Our target is a glycoside hydrolase family 19 catalytic domain-containing protein from Cyanophyceae.

Target: MGKTDHGRGPIELSWNYNYGQVGEALGVDLLANPDLVKLDGAIAFQTALWFWMTPQTPKPSCHAVMTGGWMPSPDDVSKGRAPGFGMTINIINGGLECSIPTNDKVRDRVGFYERFTQMLGVSMGENVYCDRMAHY

Starting binder, a nanobody numbered straight along its chain: QVQLQESGGGLVQAGGSLRLSCAASGSLSNLYQVGWYRQAPGKEREFVAGIASDGITSYADSVKGRFTISRDNDTVYLQMNSLKPEDTAVYYCAALPRYYRRGSGVTLYWGQGTQVTVSS

Backbone model:
């Protein structure tokens, strides 16, 4: 029983499904109270962490992708999918941002990634973009 | 460029143990991940376990607590304990290279496979 006043397309349906999973994991009823994600900073942050850490078949978690916990299948390899920041973009929002020429939103994501890896003194690694990988 | 050779397969009774080995003919430092997949007759190849170059491991749910992946120099091991008949499959070592050219495609290197048969 989620709120649907923001639209009824595939994106809204995905939100309702995800809100149910996140709400169950956090012990809050996000289907009945979806606005808590916007209004409560702790819930907003915990929601983002949950998405990063939680695989949703056929997608691995972003955490597994970046830490070496995911090994691509032969099907993934044929689709240009490999560990790296670009794969995390594909997991999060690939339908809008991957398999197309790199857009401003992807450049913003990579820009933040570059700045933070510089601050931490670590390499950005390989496969930072997703323009040549099949989206989910 | 990297060649993978599995060994250690065989016939074992249910409840028994086997240790598989995957020897790489190149340096493991050039590989991002090495892991094991298995393929039972009539089924698709499925992930079993993997180990990244920094030592982080991952396991399929069906083998957690029973299988342990480890690495020593240029060899990756899969210790398989408490084996069940459903573990019967050809086990393949697979490796993902650390570096690949953008736009050239990703590839996995595969071994030839080693048969594991668990009798009831």
């Amino acid at each position: 029983m989620g709120k649907t006043d923001h639209g009824r397309g595939p994106i809204e349906l995905s939100w309702n499904y995800n809100y149910g999973q996140v709400g169950e994991a956090l012990g809050v009823d996000l289907l009945a109270n979806p606005d808590l994600v916007k209004l409560d900073g702790a819930i907003a942050f915990q929601t983002a962490l949950w998405f990063w850490m939680t695989p949703q078949t056929p997608k691995p978690s972003c955490h597994a992708v970046m830490t070496g916990g995911w090994m691509p299948s032969p099907d993934d390899v044929s689709k240009g999918r490999a560990p790296g920041f670009g794969m995390t973009i594909n997991i999060i929002n690939g339908g809008l941002e991957c398999s197309i020429p790199t857009n401003d939103k992807v450049r913003d994501r990579v820009g933040f990634y570059e700045r933070f890896t510089q601050m931490l003194g670590v390499s950005m690694g390989e496969n930072v973009y997703c323009d040549r990988m099949a989206h989910y | 460029q990297v060649q993978l050779q599995e060994s250690g397969g065989g016939l074992v009774q249910a409840g028994g143990s086997l240790r598989l080995s995957c020897a790489a003919s190149g340096s493991l430092s050039n590989l991002y991940q090495v892991g094991w997949y298995r393929q039972a007759p009539g089924k698709e190849r499925e992930f079993v376990a993997g180990i990244a170059s920094d030592g982080i491991t991952s396991y399929a749910d069906s083998v957690k607590g029973r299988f342990t992946i480890s690495r020593d120099n240029d060899t990756v091991y899969l210790q398989m304990n408490s084996l069940k008949p459903e573990d019967t499959a050809v086990y393949y070592c697979a490796a993902l290279p650390r570096y690949y050219r953008r736009g050239s495609g990703v590839t996995l290197y595969w071994g030839q496979g080693t048969q594991v048969t668990v009798s009831s």

Everything here is computed, the structures as well as the verdicts on whether a change strengthens, weakens or preserves binding; nothing has been measured.

## Design 1

When introduced into this binder, p.Tyr32Gln and p.Gln33Asp are predicted to impair binding to the target. The running best stays the starting binder. There, in the first loop, Tyr32 lies against the target's Pro83, while Gln33 hydrogen-bonds to the backbone of Gly68 and Trp70 and touches Met71. The model can't place either new side chain reliably. Aspartate's negative charge probably sits poorly beside greasy Met71, but the two changes can't be separated.

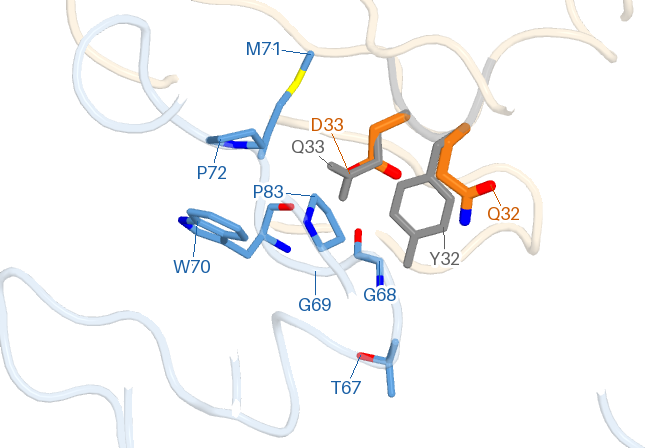
Changes p.Tyr32Gln and p.Gln33Asp, near target residues Gly68, Trp70, Met71 and Pro83, with old side chains gray, new ones orange and the target's blue. The close-ups each come from a single predicted structure, whose polar contacts are dashed; the text goes by what most predictions agree on, which may be fewer bonds.

## Design 2

Once p.Ser58Lys and p.Val106Ala are made, the binder is expected to grip the target more loosely than the running best does. We keep the starting binder. Its Ser58, in the second loop, rests on the target's Gly69; its Val106, in the third, covers Val77 and Ala82. Neither replacement gets a dependable position. Alanine is smaller than valine, so it may cover less of that greasy patch, though lysine could equally be the problem.

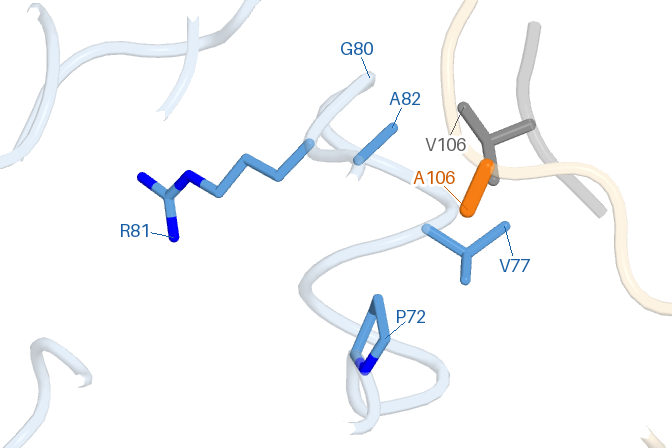
Change p.Val106Ala, near target residues Val77 and Ala82.

## Design 3

Tagged p.Ile56Val; the binder now binds the target more readily, according to the model, and becomes the running best. Ile56, in the second loop, touches the target's Thr67. Val56 touches Gly68 instead, and the binder's Tyr32 gains a hydrogen bond to Gly68's backbone. Valine is slightly smaller than isoleucine, which may let the loop settle better here.

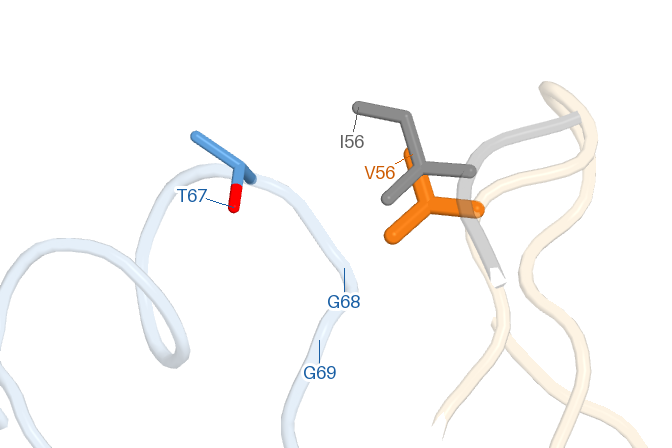
Change p.Ile56Val, beside target residues Thr67, Gly68 and Gly69.

## Design 4

When introduced into this binder, p.Arg102Met is predicted to impair binding to the target, so Arg102 stays in the running best. That third-loop arginine lies on the target's Tyr129 and forms a salt bridge with Asp131. Met102 keeps Tyr129 and adds Asn127, but it carries no charge to pair with Asp131, a likely reason for the loss. Tyr32 also loses its contacts with Gly68.

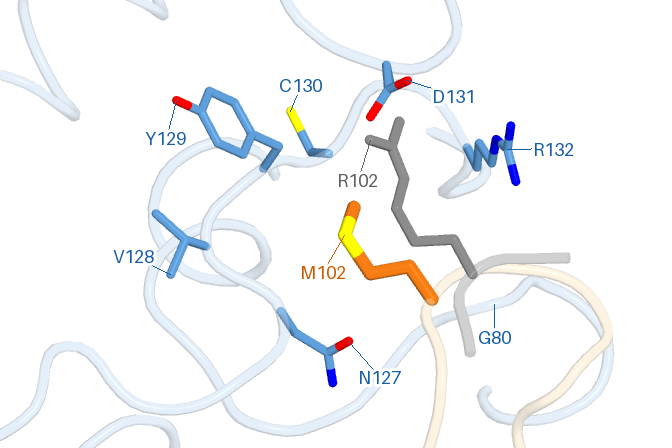
Change p.Arg102Met, near target residues Asn127, Tyr129 and Asp131, with the old binder laid onto the new pose.

## Design 5

Once p.Gln33Leu and p.Ala95Val are made, the binder is expected to grip the target far more loosely than the running best does. We don't carry them forward. Gln33 bonds to the backbone of the target's Gly68 and Trp70; Ala95, at the start of the third loop, only grazes Met71. The new side chains have no trustworthy placement. Leucine's side chain can't hydrogen-bond, which plausibly hurts, but valine's share is unknown.

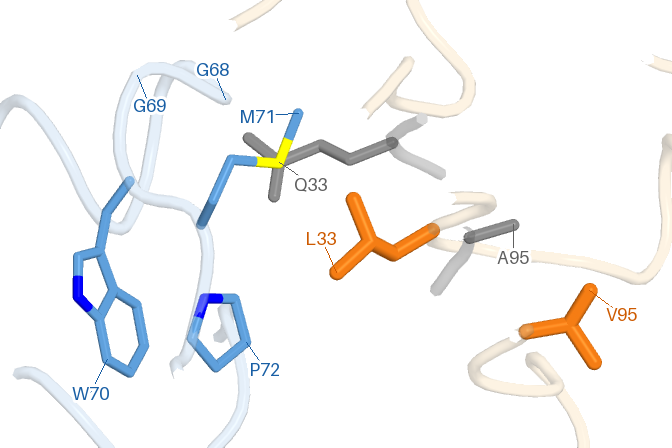
Changes p.Gln33Leu and p.Ala95Val, near target residues Gly68, Trp70 and Met71.

## Design 6

Tagged p.Gly35Asp and p.Val56Ala; the binder now binds the target much less readily, by prediction. The running best keeps Gly35, which sits in the first loop at the edge of the target's Met71, and Val56, which rests on Gly68. The model settles on no clear position for either replacement. Putting a charged, larger side chain near Met71 may be costly, but we can't rule out the trimmed Val56.

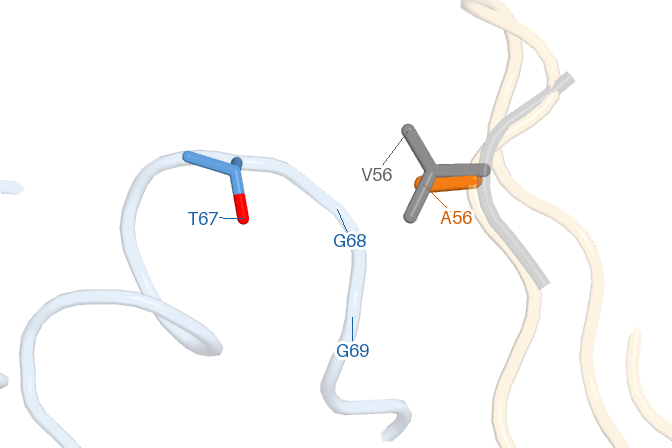
Change p.Val56Ala, near target residues Thr67, Gly68 and Gly69, with the variant laid onto the earlier pose.

## Design 7

When introduced into this binder, p.Gly103Asp and p.Val106Pro are predicted to improve binding to the target, and both join the running best. Position 103 stays only marginally in touch with the target's Arg132. Pro106 keeps Val77 and Ala82 and adds Gly80. Elsewhere, Gln33 gains a hydrogen bond to Met71's backbone, while Tyr32 leaves Gly68. Proline's stiffness may help hold the third loop in place, though the pair is only judged together.

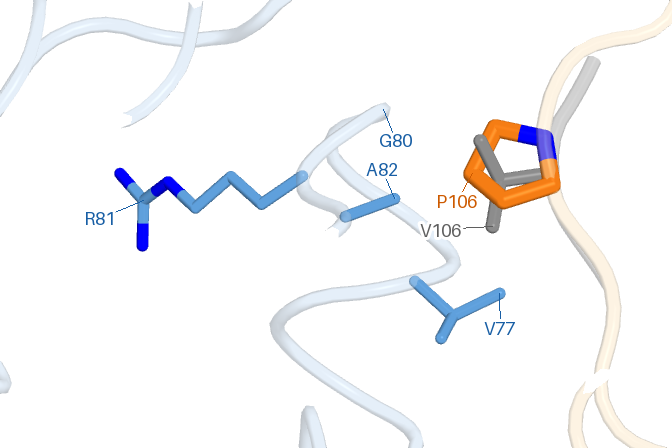
Change p.Val106Pro, near target residues Val77, Gly80 and Ala82.

## Design 8

Once p.Tyr32Leu is made, the binder is expected to grip the target more tightly than the running best does. Leu32 is carried forward. Both side chains lie against the target's Pro83, so that greasy contact survives without the aromatic ring. Yet Gln33 loses its bond to Met71's backbone, and nothing listed is gained. The contacts alone don't explain this result.

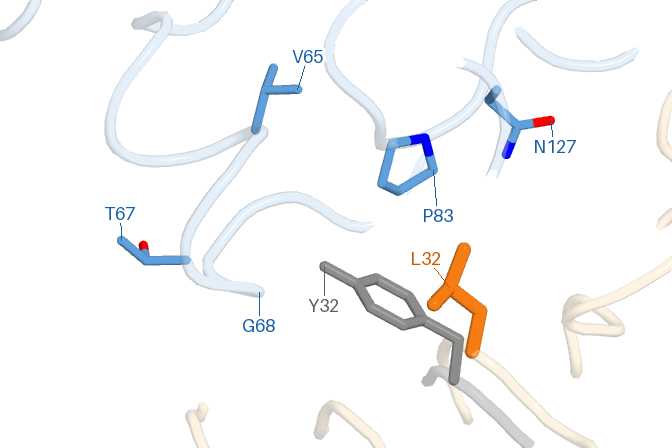
Change p.Tyr32Leu, near target residues Gly68 and Pro83.

## Design 9

Tagged p.Asp103Trp and p.Leu108Tyr; the binder now binds the target far less readily, the model suggests. The running best retains Asp103, near the target's Arg132, and Leu108, which fills in against Pro74 and Val77 from the end of the third loop. Neither aromatic replacement is placed with confidence. Both are much bulkier than what they replace, so crowding is a fair guess, at one position or both.

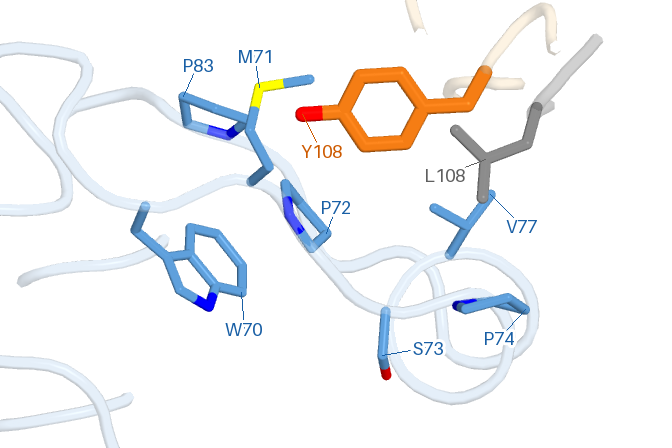
Change p.Leu108Tyr, near target residues Pro74 and Val77.

## Design 10

When introduced into this binder, p.Asp54Asn and p.Tyr100Lys are predicted to improve binding to the target, and the running best takes both. In the second loop, Asp54 merely skims the target's Thr67; Asn54 hydrogen-bonds to its backbone. In the third, Tyr100 gives up its contacts with Asn127, and Lys100 finds no lasting partner.

The neighbors shift too. Arg98 gains a salt bridge with Glu126, and Tyr99 swaps Glu126 for Ala82 and Asn127. Leu32 loses Pro83, and Arg102 loses its salt bridge with Asp131. The new pairing of opposite charges at Glu126 may contribute, but neither change can claim the gain.

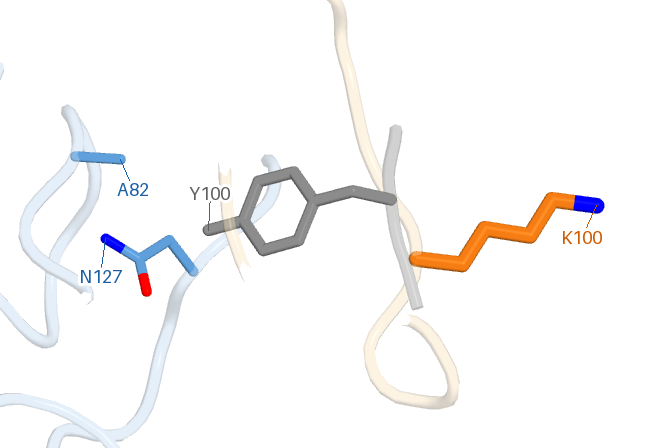
Change p.Tyr100Lys, near target residues Ala82 and Asn127.

## Design 11

Once p.Ser58Tyr and p.Thr107Phe are made, the binder is expected to grip the target far more loosely than the running best does. We leave them behind. Ser58 rests on the target's Gly69, and Thr107 just brushes Val77. The model offers no firm position for the new rings. Two small side chains become large ones, so lack of room is a reasonable suspicion.

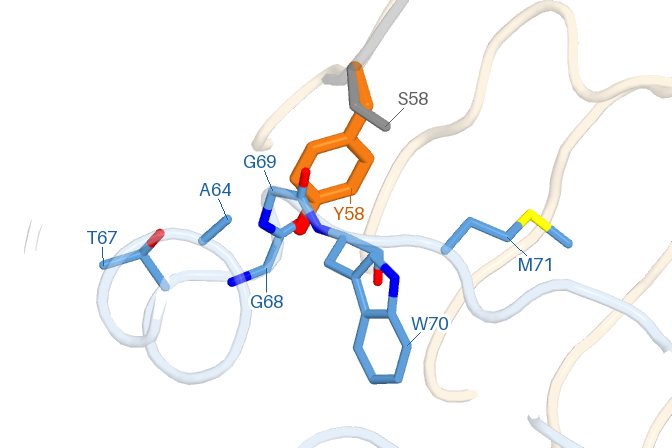
Change p.Ser58Tyr, near target residues Thr67, Gly68 and Gly69, with the variant laid onto the earlier pose.

## Design 12

Tagged p.Val34Tyr, p.Val56Thr and p.Leu96Met; the binder now binds the target about as before, by prediction, so the running best is unchanged. Tyr34 still only skirts the target's Met71. Thr56 keeps Gly68 and adds Thr67, including a hydrogen bond to its backbone. Met96 keeps Pro72 and reaches Ala82 and Pro83. Leu32 regains Pro83, but Tyr99 loses its hydrogen bond to Asn127. Perhaps gains and losses cancel.

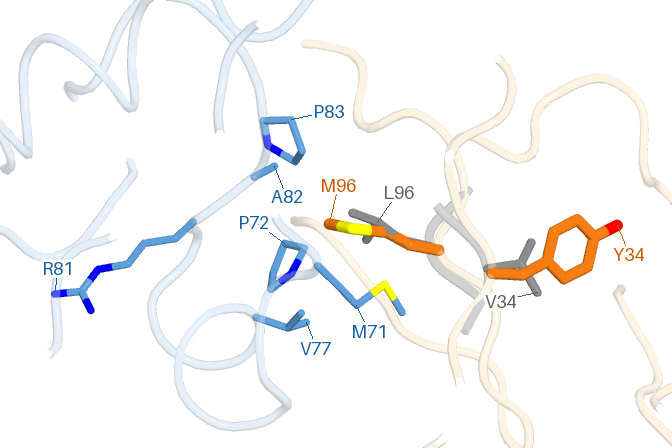
Changes p.Val34Tyr and p.Leu96Met, near target residues Met71, Pro72, Ala82 and Pro83.

## Design 13

When introduced into this binder, p.Arg98Tyr, p.Gly105Trp and p.Pro106Leu are predicted to impair binding to the target. The running best keeps its own residues. Its Arg98 forms a salt bridge with the target's Glu126, whereas uncharged Tyr98 barely reaches it, a plausible part of the loss. Trp105 finds no stable contact. Leu106 holds Val77, Gly80 and Ala82 and adds Arg81, so contact there isn't what goes missing. Arg101, however, loses its salt bridge with Asp131.

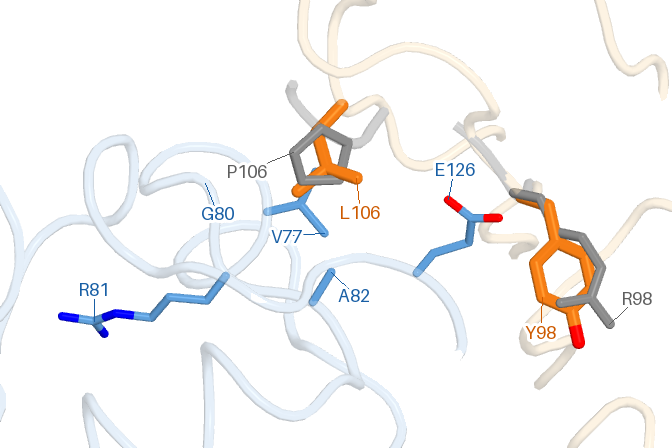
Changes p.Arg98Tyr and p.Pro106Leu, near target residues Val77, Gly80, Ala82 and Glu126.

## Design 14

Once p.Tyr99Pro, p.Asp103Thr and p.Gly105Pro are made, the binder is expected to grip the target more tightly than the running best does. All three are carried forward. Pro99 trades the target's Ala82 and Asn127 for Glu126. Thr103 lies against Arg132, where Asp103 had a backbone hydrogen bond. Pro105 has no steady contact.

The salt bridge with Asp131 passes from Arg101 to Arg102, which also returns to Tyr129 but sits near the like-charged Arg132. With contacts both won and lost, the gain isn't clearly explained.

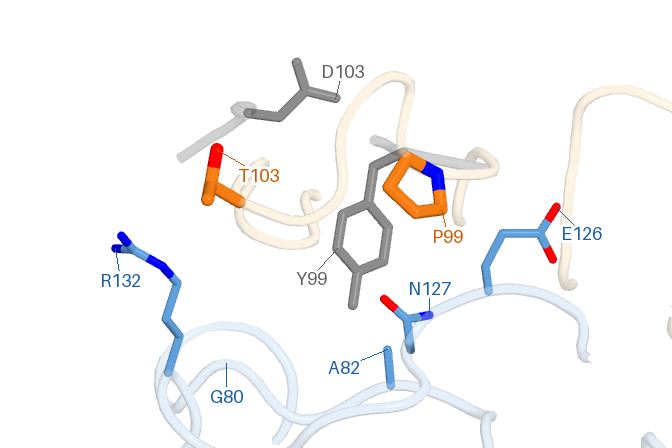
Changes p.Tyr99Pro and p.Asp103Thr, near target residues Ala82, Glu126, Asn127 and Arg132.

## Design 15

Tagged p.Leu96Pro; the binder now binds the target much less readily, according to the model. Leu96 remains in the running best, lying across the target's Pro72 and Pro83 from the third loop. Pro96 has no reliable placement. Proline is stiffer and smaller than leucine, so it may fail to fill the same space.

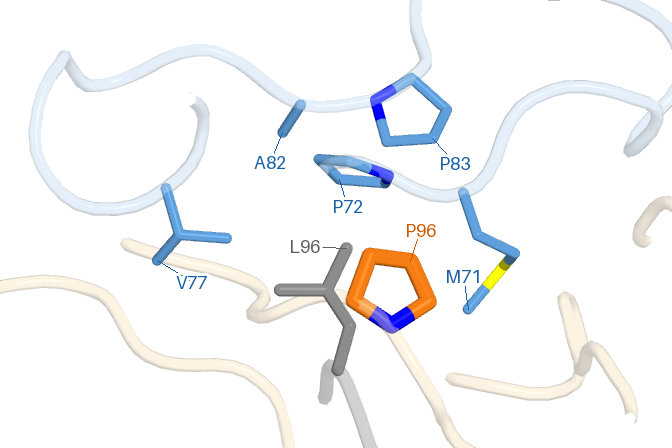
Change p.Leu96Pro, near target residues Pro72 and Pro83.

## Design 16

When introduced into this binder, p.Ser58Asp, p.Leu96Asp and p.Leu108Gln are predicted to impair binding to the target severely. None is kept. The running best has Ser58 on the target's Gly69, Leu96 on Pro72 and Pro83, and Leu108 on Pro74 and Val77. The replacements can't be positioned confidently. Polar or charged groups probably suit those greasy surfaces poorly, though the three effects can't be divided.

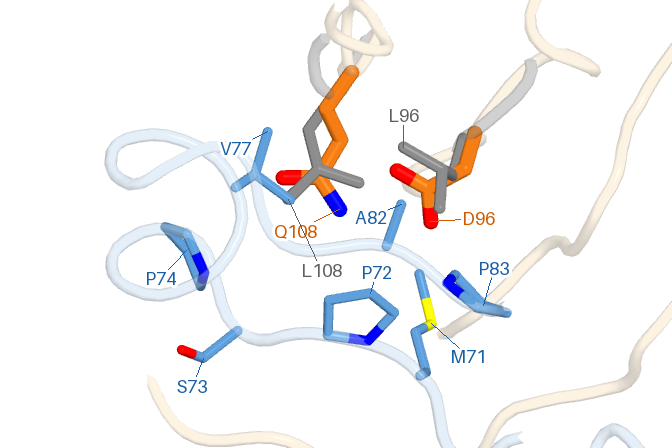
Changes p.Leu96Asp and p.Leu108Gln, near target residues Pro72, Pro74, Val77 and Pro83, with the variant laid onto the earlier pose.

## Where we end up

The overall best is Design 14, predicted to bind far better than the starting binder.

Final binder: QVQLQESGGGLVQAGGSLRLSCAASGSLSNLLQVGWYRQAPGKEREFVAGIASNGVTSYADSVKGRFTISRDNDTVYLQMNSLKPEDTAVYYCAALPRPKRRTSPPTLYWGQGTQVTVSS

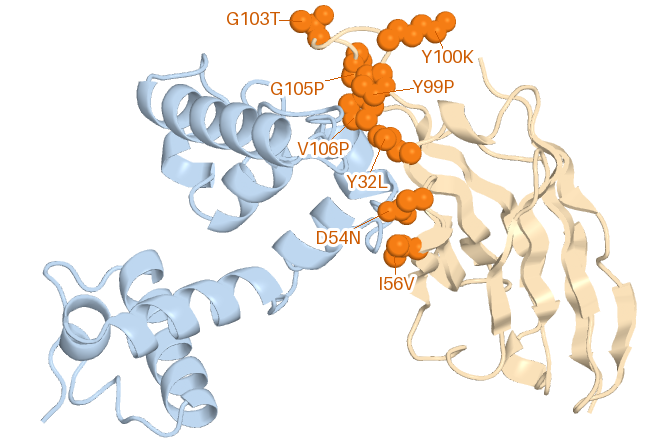
The whole final complex, with the target pale blue, the binder pale orange and the side chains that differ from the start shown as orange spheres.

## What this target wants

The predictions favor a greasy core in the third loop. Leu96 faces Pro72 and Pro83: proline alone does badly there, aspartate fails in company, and methionine is tolerated in company. Leu108 faces Pro74 and Val77, and both tyrosine and glutamine fail there, each alongside other changes. At 106, proline is favored over valine, while alanine and leucine sit in weaker designs; all of these come in combinations.

Around that core, Gln33 appears to need its side-chain hydrogen bond to the target's backbone, since designs with leucine or aspartate there lose. At 56, valine alone beats isoleucine. Keep 58 small: lysine, tyrosine and aspartate all appear in losing combinations. Leucine is favored at 32, and asparagine at 54 comes with a gain, though not on its own.

Toward Glu126 and Asp131, positive charge looks useful. Replacing Arg102 alone weakens predicted binding, and losing Arg98 coincides with a loss. Near Arg132, aspartate and then threonine at 103 each arrive with gains, while tryptophan arrives with a heavy loss. Avoid bulk beside Gly69, and charge or polarity against the prolines and Val77.